# Designing an antibody Fv against a Eubacteriales transcriptional regulator

Target, a transcriptional regulator from Eubacteriales: MYLKRLRELREDHDLKQTDIAKLLGIHQPVYSRYERGYQNIPLEHLVKLADFYQVSLDYIFERTEEK

Starting Fv, numbered sequentially along each chain: VH: EVQLVESGGGLMRPGGSLKLSCAASGFTLDKYQISWVRQTPEKRLEWVAYINLGDDYPYYADTEKGRFTISRDNAKNTLYLQLSSLKIEDTAMYYCVRPEKPKKTVFYWGQGTSVTVSS VL: DIKMTQSPSSMYASLGERVTFTCKASQDIIKLVSWFQQRPGKSPKTLIYRAKKLLDGVPSRFSGSGSGQDYSLTISSLEYEDMGVYFCLQGFEQLPTFGGGTKLELK

Every structure and binding outcome here was computed, and nothing was measured experimentally.

## CDR-H3 and the light-chain framework

The first variant carried heavy-chain P99R, in CDR-H3, where the proline only grazed target Q54. Predicted affinity decreased. The variant could not be placed reliably on the target, so no contacts could explain the result, and the starting Fv remained the working design.

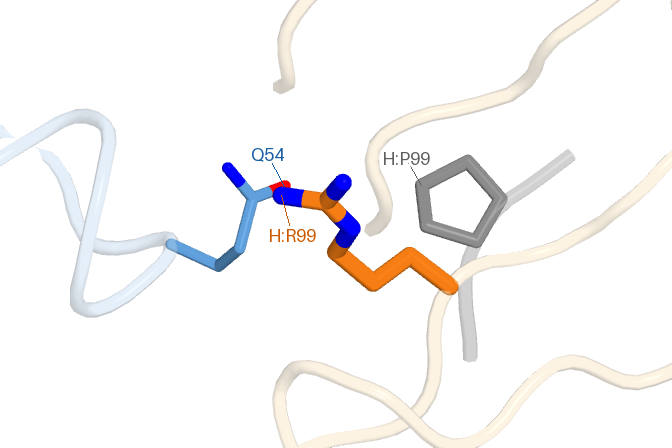
Heavy-chain P99R near target Q54, with the old side chain in gray, the new one in orange and target residues in blue. These views use one predicted model apiece and draw its polar contacts as dashes; the text goes by what most predictions agree on, which may be fewer bonds.

Light-chain Y49F removed the hydroxyl from a framework tyrosine that had no stable contact with the target. Predicted affinity was essentially unchanged. The phenylalanine made no lasting contact either, although heavy-chain L53 came to rest against target V55. The hydroxyl seemed dispensable, and the mutation was not kept.

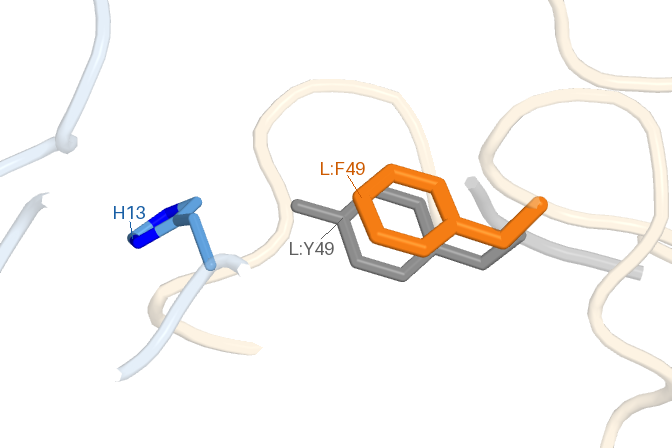
Light-chain Y49F, shown with target H13.

Heavy-chain T105F put an aromatic ring in place of a CDR-H3 threonine that also lacked a lasting target contact. Predicted affinity increased, and this variant became the working design. The ring itself did not engage the target, but heavy-chain Q33 and Y50 gained hydrogen bonds to target D51, and heavy-chain K104 gained one to its backbone. Light-chain R50 stopped packing against target H13. The benefit was probably indirect, perhaps from the bulkier residue changing how the loop sat.

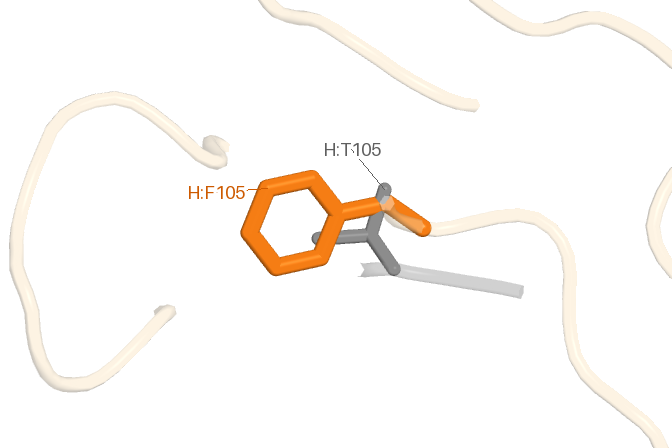
Heavy-chain T105F, with no target residue near enough to be drawn.

Heavy-chain P99R was tried on this new background, where the proline lay against target Q54. The result was a decrease in predicted affinity. The arginine kept that contact and hydrogen-bonded to the backbone of target F52, while heavy-chain N52 bonded to target D51 and light-chain R50 regained its packing on target H13. However, heavy-chain K104 lost its hold on target Q54 and the D51 backbone, and light-chain R50 lost a bond to the target D14 backbone. The arginine and lysine may have competed for the same stretch of target, and the proline was retained.

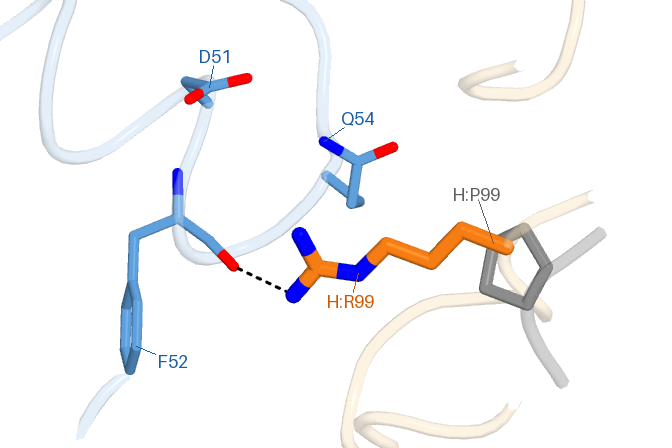
Heavy-chain P99R beside target D51, F52 and Q54.

Next came heavy-chain K104L. This CDR-H3 lysine hydrogen-bonded to the backbone of target D51 and F52 and leaned on target F52 and Q54. Predicted affinity rose, and the mutation joined the working design. The leucine nestled against target H13 and F52, whose rings probably suited a compact nonpolar side chain better than a charged one. Heavy-chain N52 and Y59 gained hydrogen bonds to target D51, and heavy-chain K101 met target Q54. Bonds from heavy-chain Q33 to target D51 and from the heavy-chain P102 backbone to target H13 were lost.

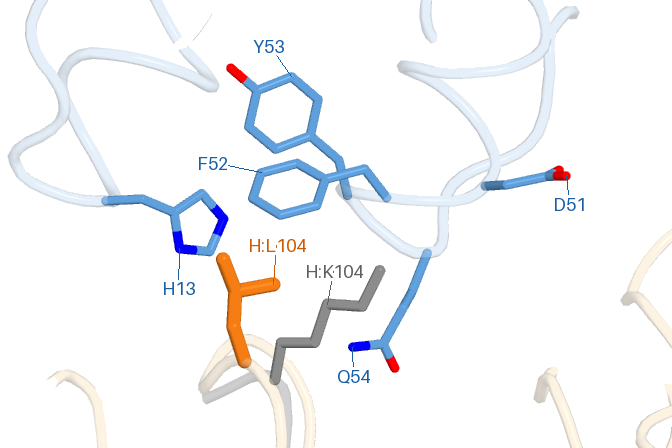
Heavy-chain K104L among target H13, D51, F52, Y53 and Q54.

## CDR-L1, CDR-H1 and CDR-H3

Light-chain L32M replaced a CDR-L1 leucine that rested against target F52. Predicted affinity fell sharply, and the leucine stayed. Methionine touched the same ring, so the contacts did not explain the loss. A branched side chain may have fitted this spot more snugly than a longer, more flexible one.

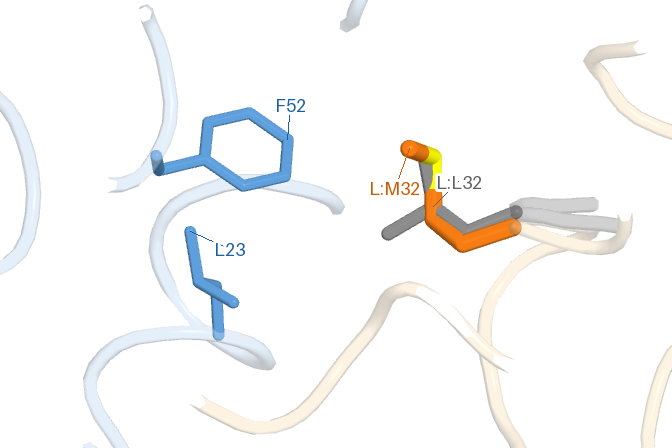
Light-chain L32M next to target L23 and F52.

Heavy-chain P99R was then tested alongside heavy-chain L104 and F105, with the proline still lying against target Q54. Predicted affinity increased, and the arginine was carried forward. It again packed against target Q54 and hydrogen-bonded to the target F52 backbone. Heavy-chain L53 also reached target Q54, and the heavy-chain P102 backbone recovered its bond to target H13. Heavy-chain Y59 lost its bond to target D51, heavy-chain K101 its bond to the target Q54 backbone, and heavy-chain K31 its close packing with target E66.

Both earlier attempts had lysine at heavy-chain 104. Replacing it with leucine had plausibly freed the target F52 backbone for the arginine and removed a nearby positive charge.

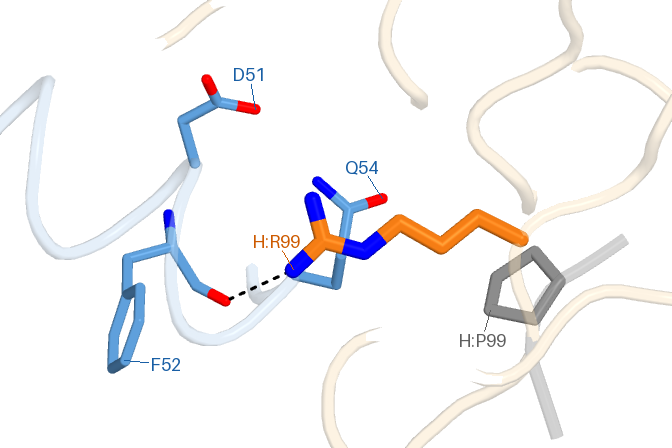
Heavy-chain P99R with target D51, F52 and Q54.

In CDR-H1, heavy-chain K31N changed a lysine that formed a salt bridge with target E66. A large decrease in predicted affinity followed, and the variant was dropped. The shorter, neutral asparagine found no stable partner, suggesting that the lysine's reach and charge mattered here.

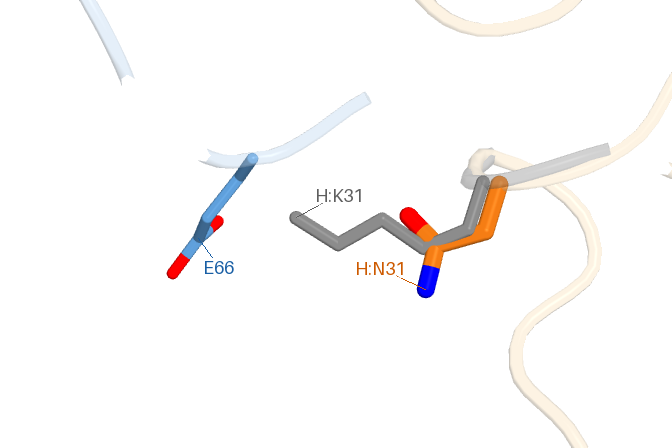
Heavy-chain K31N opposite target E66.

Heavy-chain K101R exchanged one basic residue for another at a CDR-H3 position that lay against target Q54. Predicted affinity held about level. Arginine preserved that contact and added a hydrogen bond to the backbone of target K67, which apparently contributed little. The working design kept its lysine.

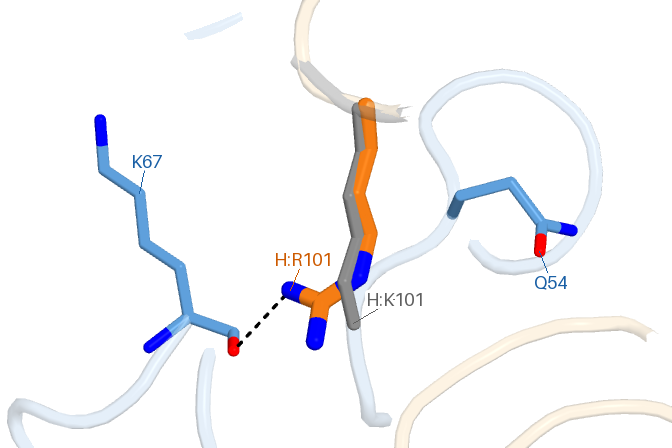
Heavy-chain K101R near target Q54 and K67.

Heavy-chain L104Y enlarged the side chain that sat against target H13 and F52. Predicted affinity decreased steeply, so the leucine was retained. Tyrosine reached target F52 but not H13, and neighboring heavy-chain F105 lost the contact it had by then formed with target F52. The rigid ring was probably too bulky for the space. Like lysine, it also carried a polar tip into a site that seemed to prefer leucine's nonpolar one.

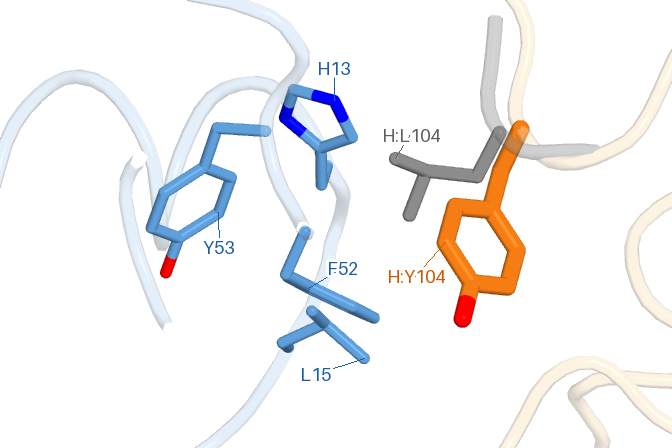
Heavy-chain L104Y among target H13, L15, F52 and Y53.

## CDR-H2 and CDR-H3

Heavy-chain N52G removed a CDR-H2 side chain that hydrogen-bonded to target D51. There was no appreciable change in predicted affinity. Glycine had no steady contact, while light-chain Q94 picked up a hydrogen bond to target D51. Either the new bond compensated or the original was worth little, and the mutation was not adopted.

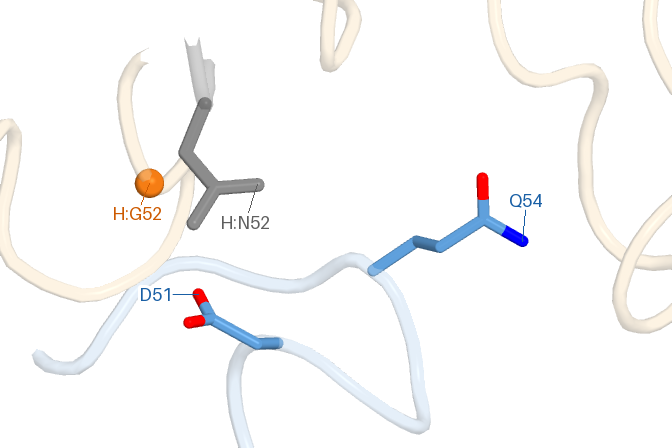
Heavy-chain N52G beside target D51 and Q54.

Heavy-chain F105Y added a hydroxyl to the CDR-H3 ring that rested on target F52. Predicted affinity stayed much the same. Tyrosine made the same contact, with no evident role for its hydroxyl, and phenylalanine remained in the working design.

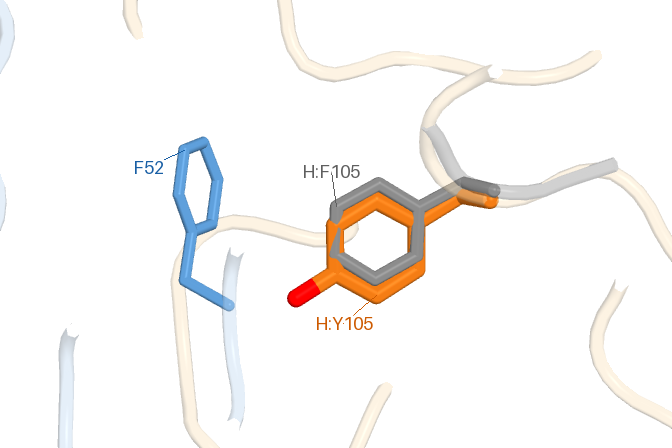
Heavy-chain F105Y next to target F52.

With heavy-chain N52T, a threonine replaced the asparagine bonded to target D51. This left predicted affinity about where it was. Threonine only brushed target D51, and no replacement bond appeared. Together with the glycine variant, this suggested that the original bond contributed little, though the asparagine was left in place.

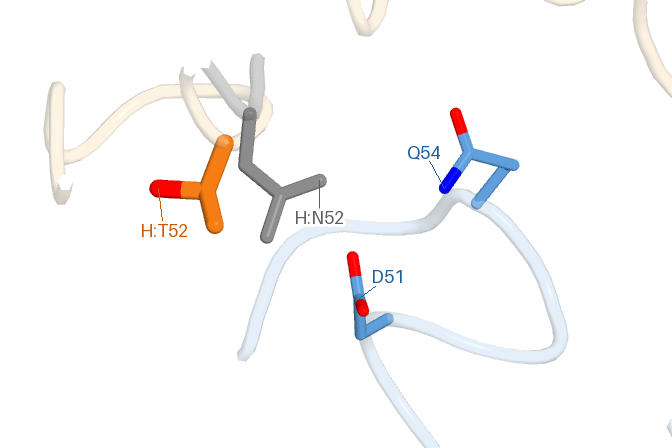
Heavy-chain N52T beside target D51 and Q54.

Heavy-chain L53K introduced a charge where a CDR-H2 leucine leaned on target Q54. Predicted affinity hardly moved. The lysine hydrogen-bonded to the backbone of target Q54 and K67 and lay along target V55. Such bonds may only have replaced ones made with water, and the variant was set aside.

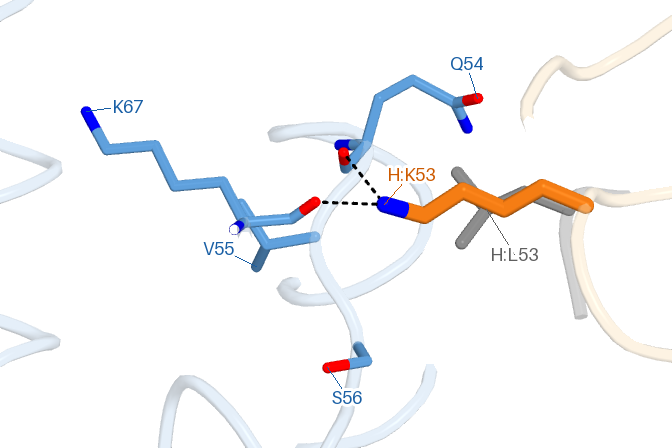
Heavy-chain L53K among target Q54, V55, S56 and K67.

Heavy-chain F105W placed a larger ring at the position touching target F52. Predicted affinity was comparable to that of the working design, which stayed as it was. Tryptophan made only glancing contact with target F52. This fitted the idea that aromatic bulk here helped by shaping the loop more than by touching the target.

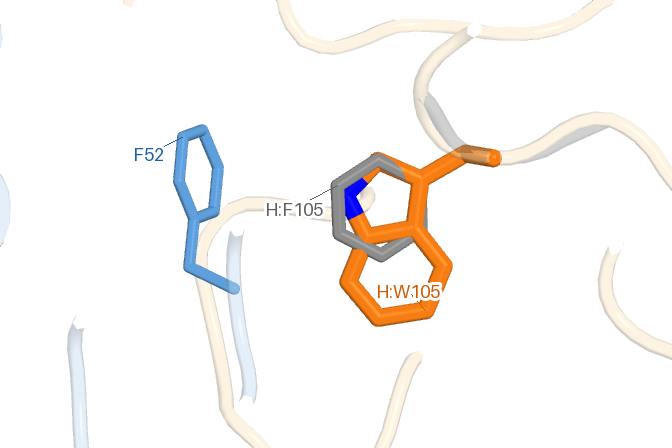
Heavy-chain F105W next to target F52.

Heavy-chain L53N swapped the leucine against target Q54 for a polar residue of similar size. Predicted affinity showed no clear shift. Asparagine scarcely reached target Q54, so this position appeared to contribute little whether nonpolar, basic or neutral and polar. The leucine was kept.

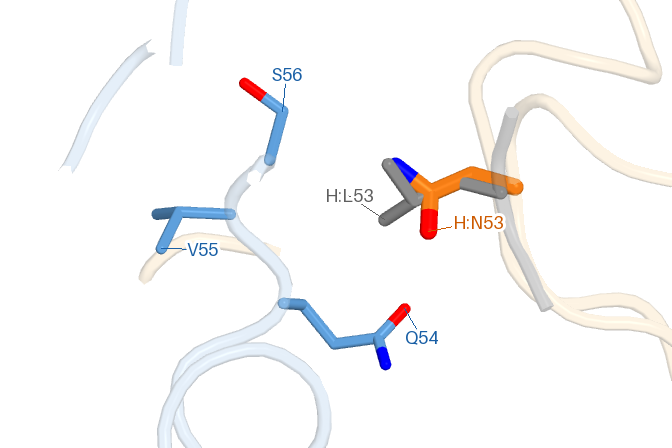
Heavy-chain L53N near target Q54, V55 and S56.

## CDR-L1 at target D19 and K22

Light-chain I30E put an acid in place of an isoleucine that lay against target D19 and K22. Predicted affinity dropped substantially, and the mutation was discarded. Glutamate stayed against target K22 and formed a salt bridge with it, but also came close to the like charge of target D19. Heavy-chain Q33, Y50 and N52 gained contacts with target D51, while heavy-chain K101 left target Q54 and light-chain R50 left target L15. Repulsion and the loss of a nonpolar side chain probably outweighed the salt bridge, especially as light-chain D28 already paired with target K22.

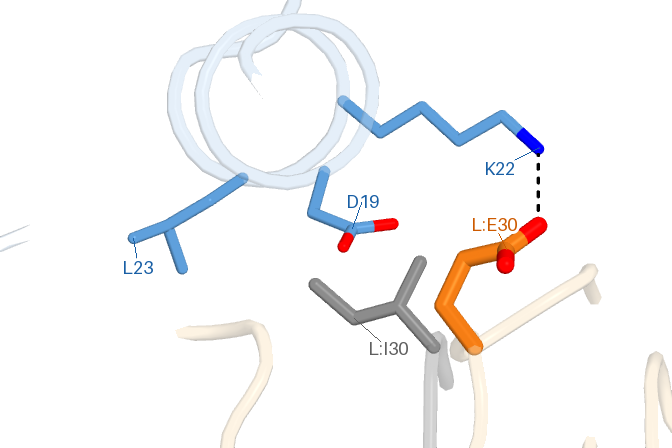
Light-chain I30E beside target D19, K22 and L23.

## The resulting Fv and its binding site

The best design combined heavy-chain T105F, K104L and P99R with an unchanged light chain. Its interface was modelled with confidence, and its predicted affinity was far higher than that of the starting Fv.

Final sequence: VH: EVQLVESGGGLMRPGGSLKLSCAASGFTLDKYQISWVRQTPEKRLEWVAYINLGDDYPYYADTEKGRFTISRDNAKNTLYLQLSSLKIEDTAMYYCVRREKPKLFVFYWGQGTSVTVSS VL: DIKMTQSPSSMYASLGERVTFTCKASQDIIKLVSWFQQRPGKSPKTLIYRAKKLLDGVPSRFSGSGSGQDYSLTISSLEYEDMGVYFCLQGFEQLPTFGGGTKLELK

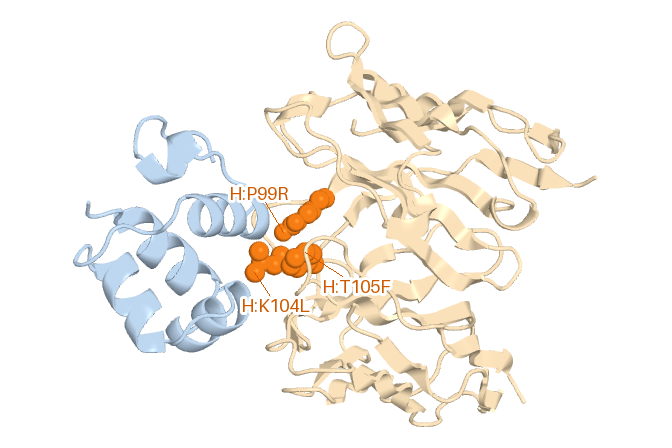
The final complex, with the target in pale blue, the binder in pale orange and side chains that differ from the start as orange spheres.

The predictions favored well-fitted nonpolar side chains around target F52: leucine at light-chain 32, and leucine at heavy-chain 104, where it also met target H13. Any of the aromatic residues tried served at heavy-chain 105. Arginine at heavy-chain 99, reaching target Q54 and the F52 backbone, was favored only once heavy-chain 104 was leucine.

Around that center, the predictions favored lysine at heavy-chain 31 for target E66 and nonpolar isoleucine at light-chain 30 for target D19 and K22. Other modelled contacts were never tested by mutation. These included salt bridges from light-chain D28 to target K22 and from light-chain K53 to target D14, light-chain F92 against target K22 and L23, and light-chain R50 at target H13 and L15.

Heavy-chain 52, 53 and 101 tolerated the substitutions tried, and extra hydrogen bonds from them brought no predicted gain. The changes to avoid, by these predictions, were tyrosine at heavy-chain 104, methionine at light-chain 32, removal of the charge facing target E66, and an acid beside target D19.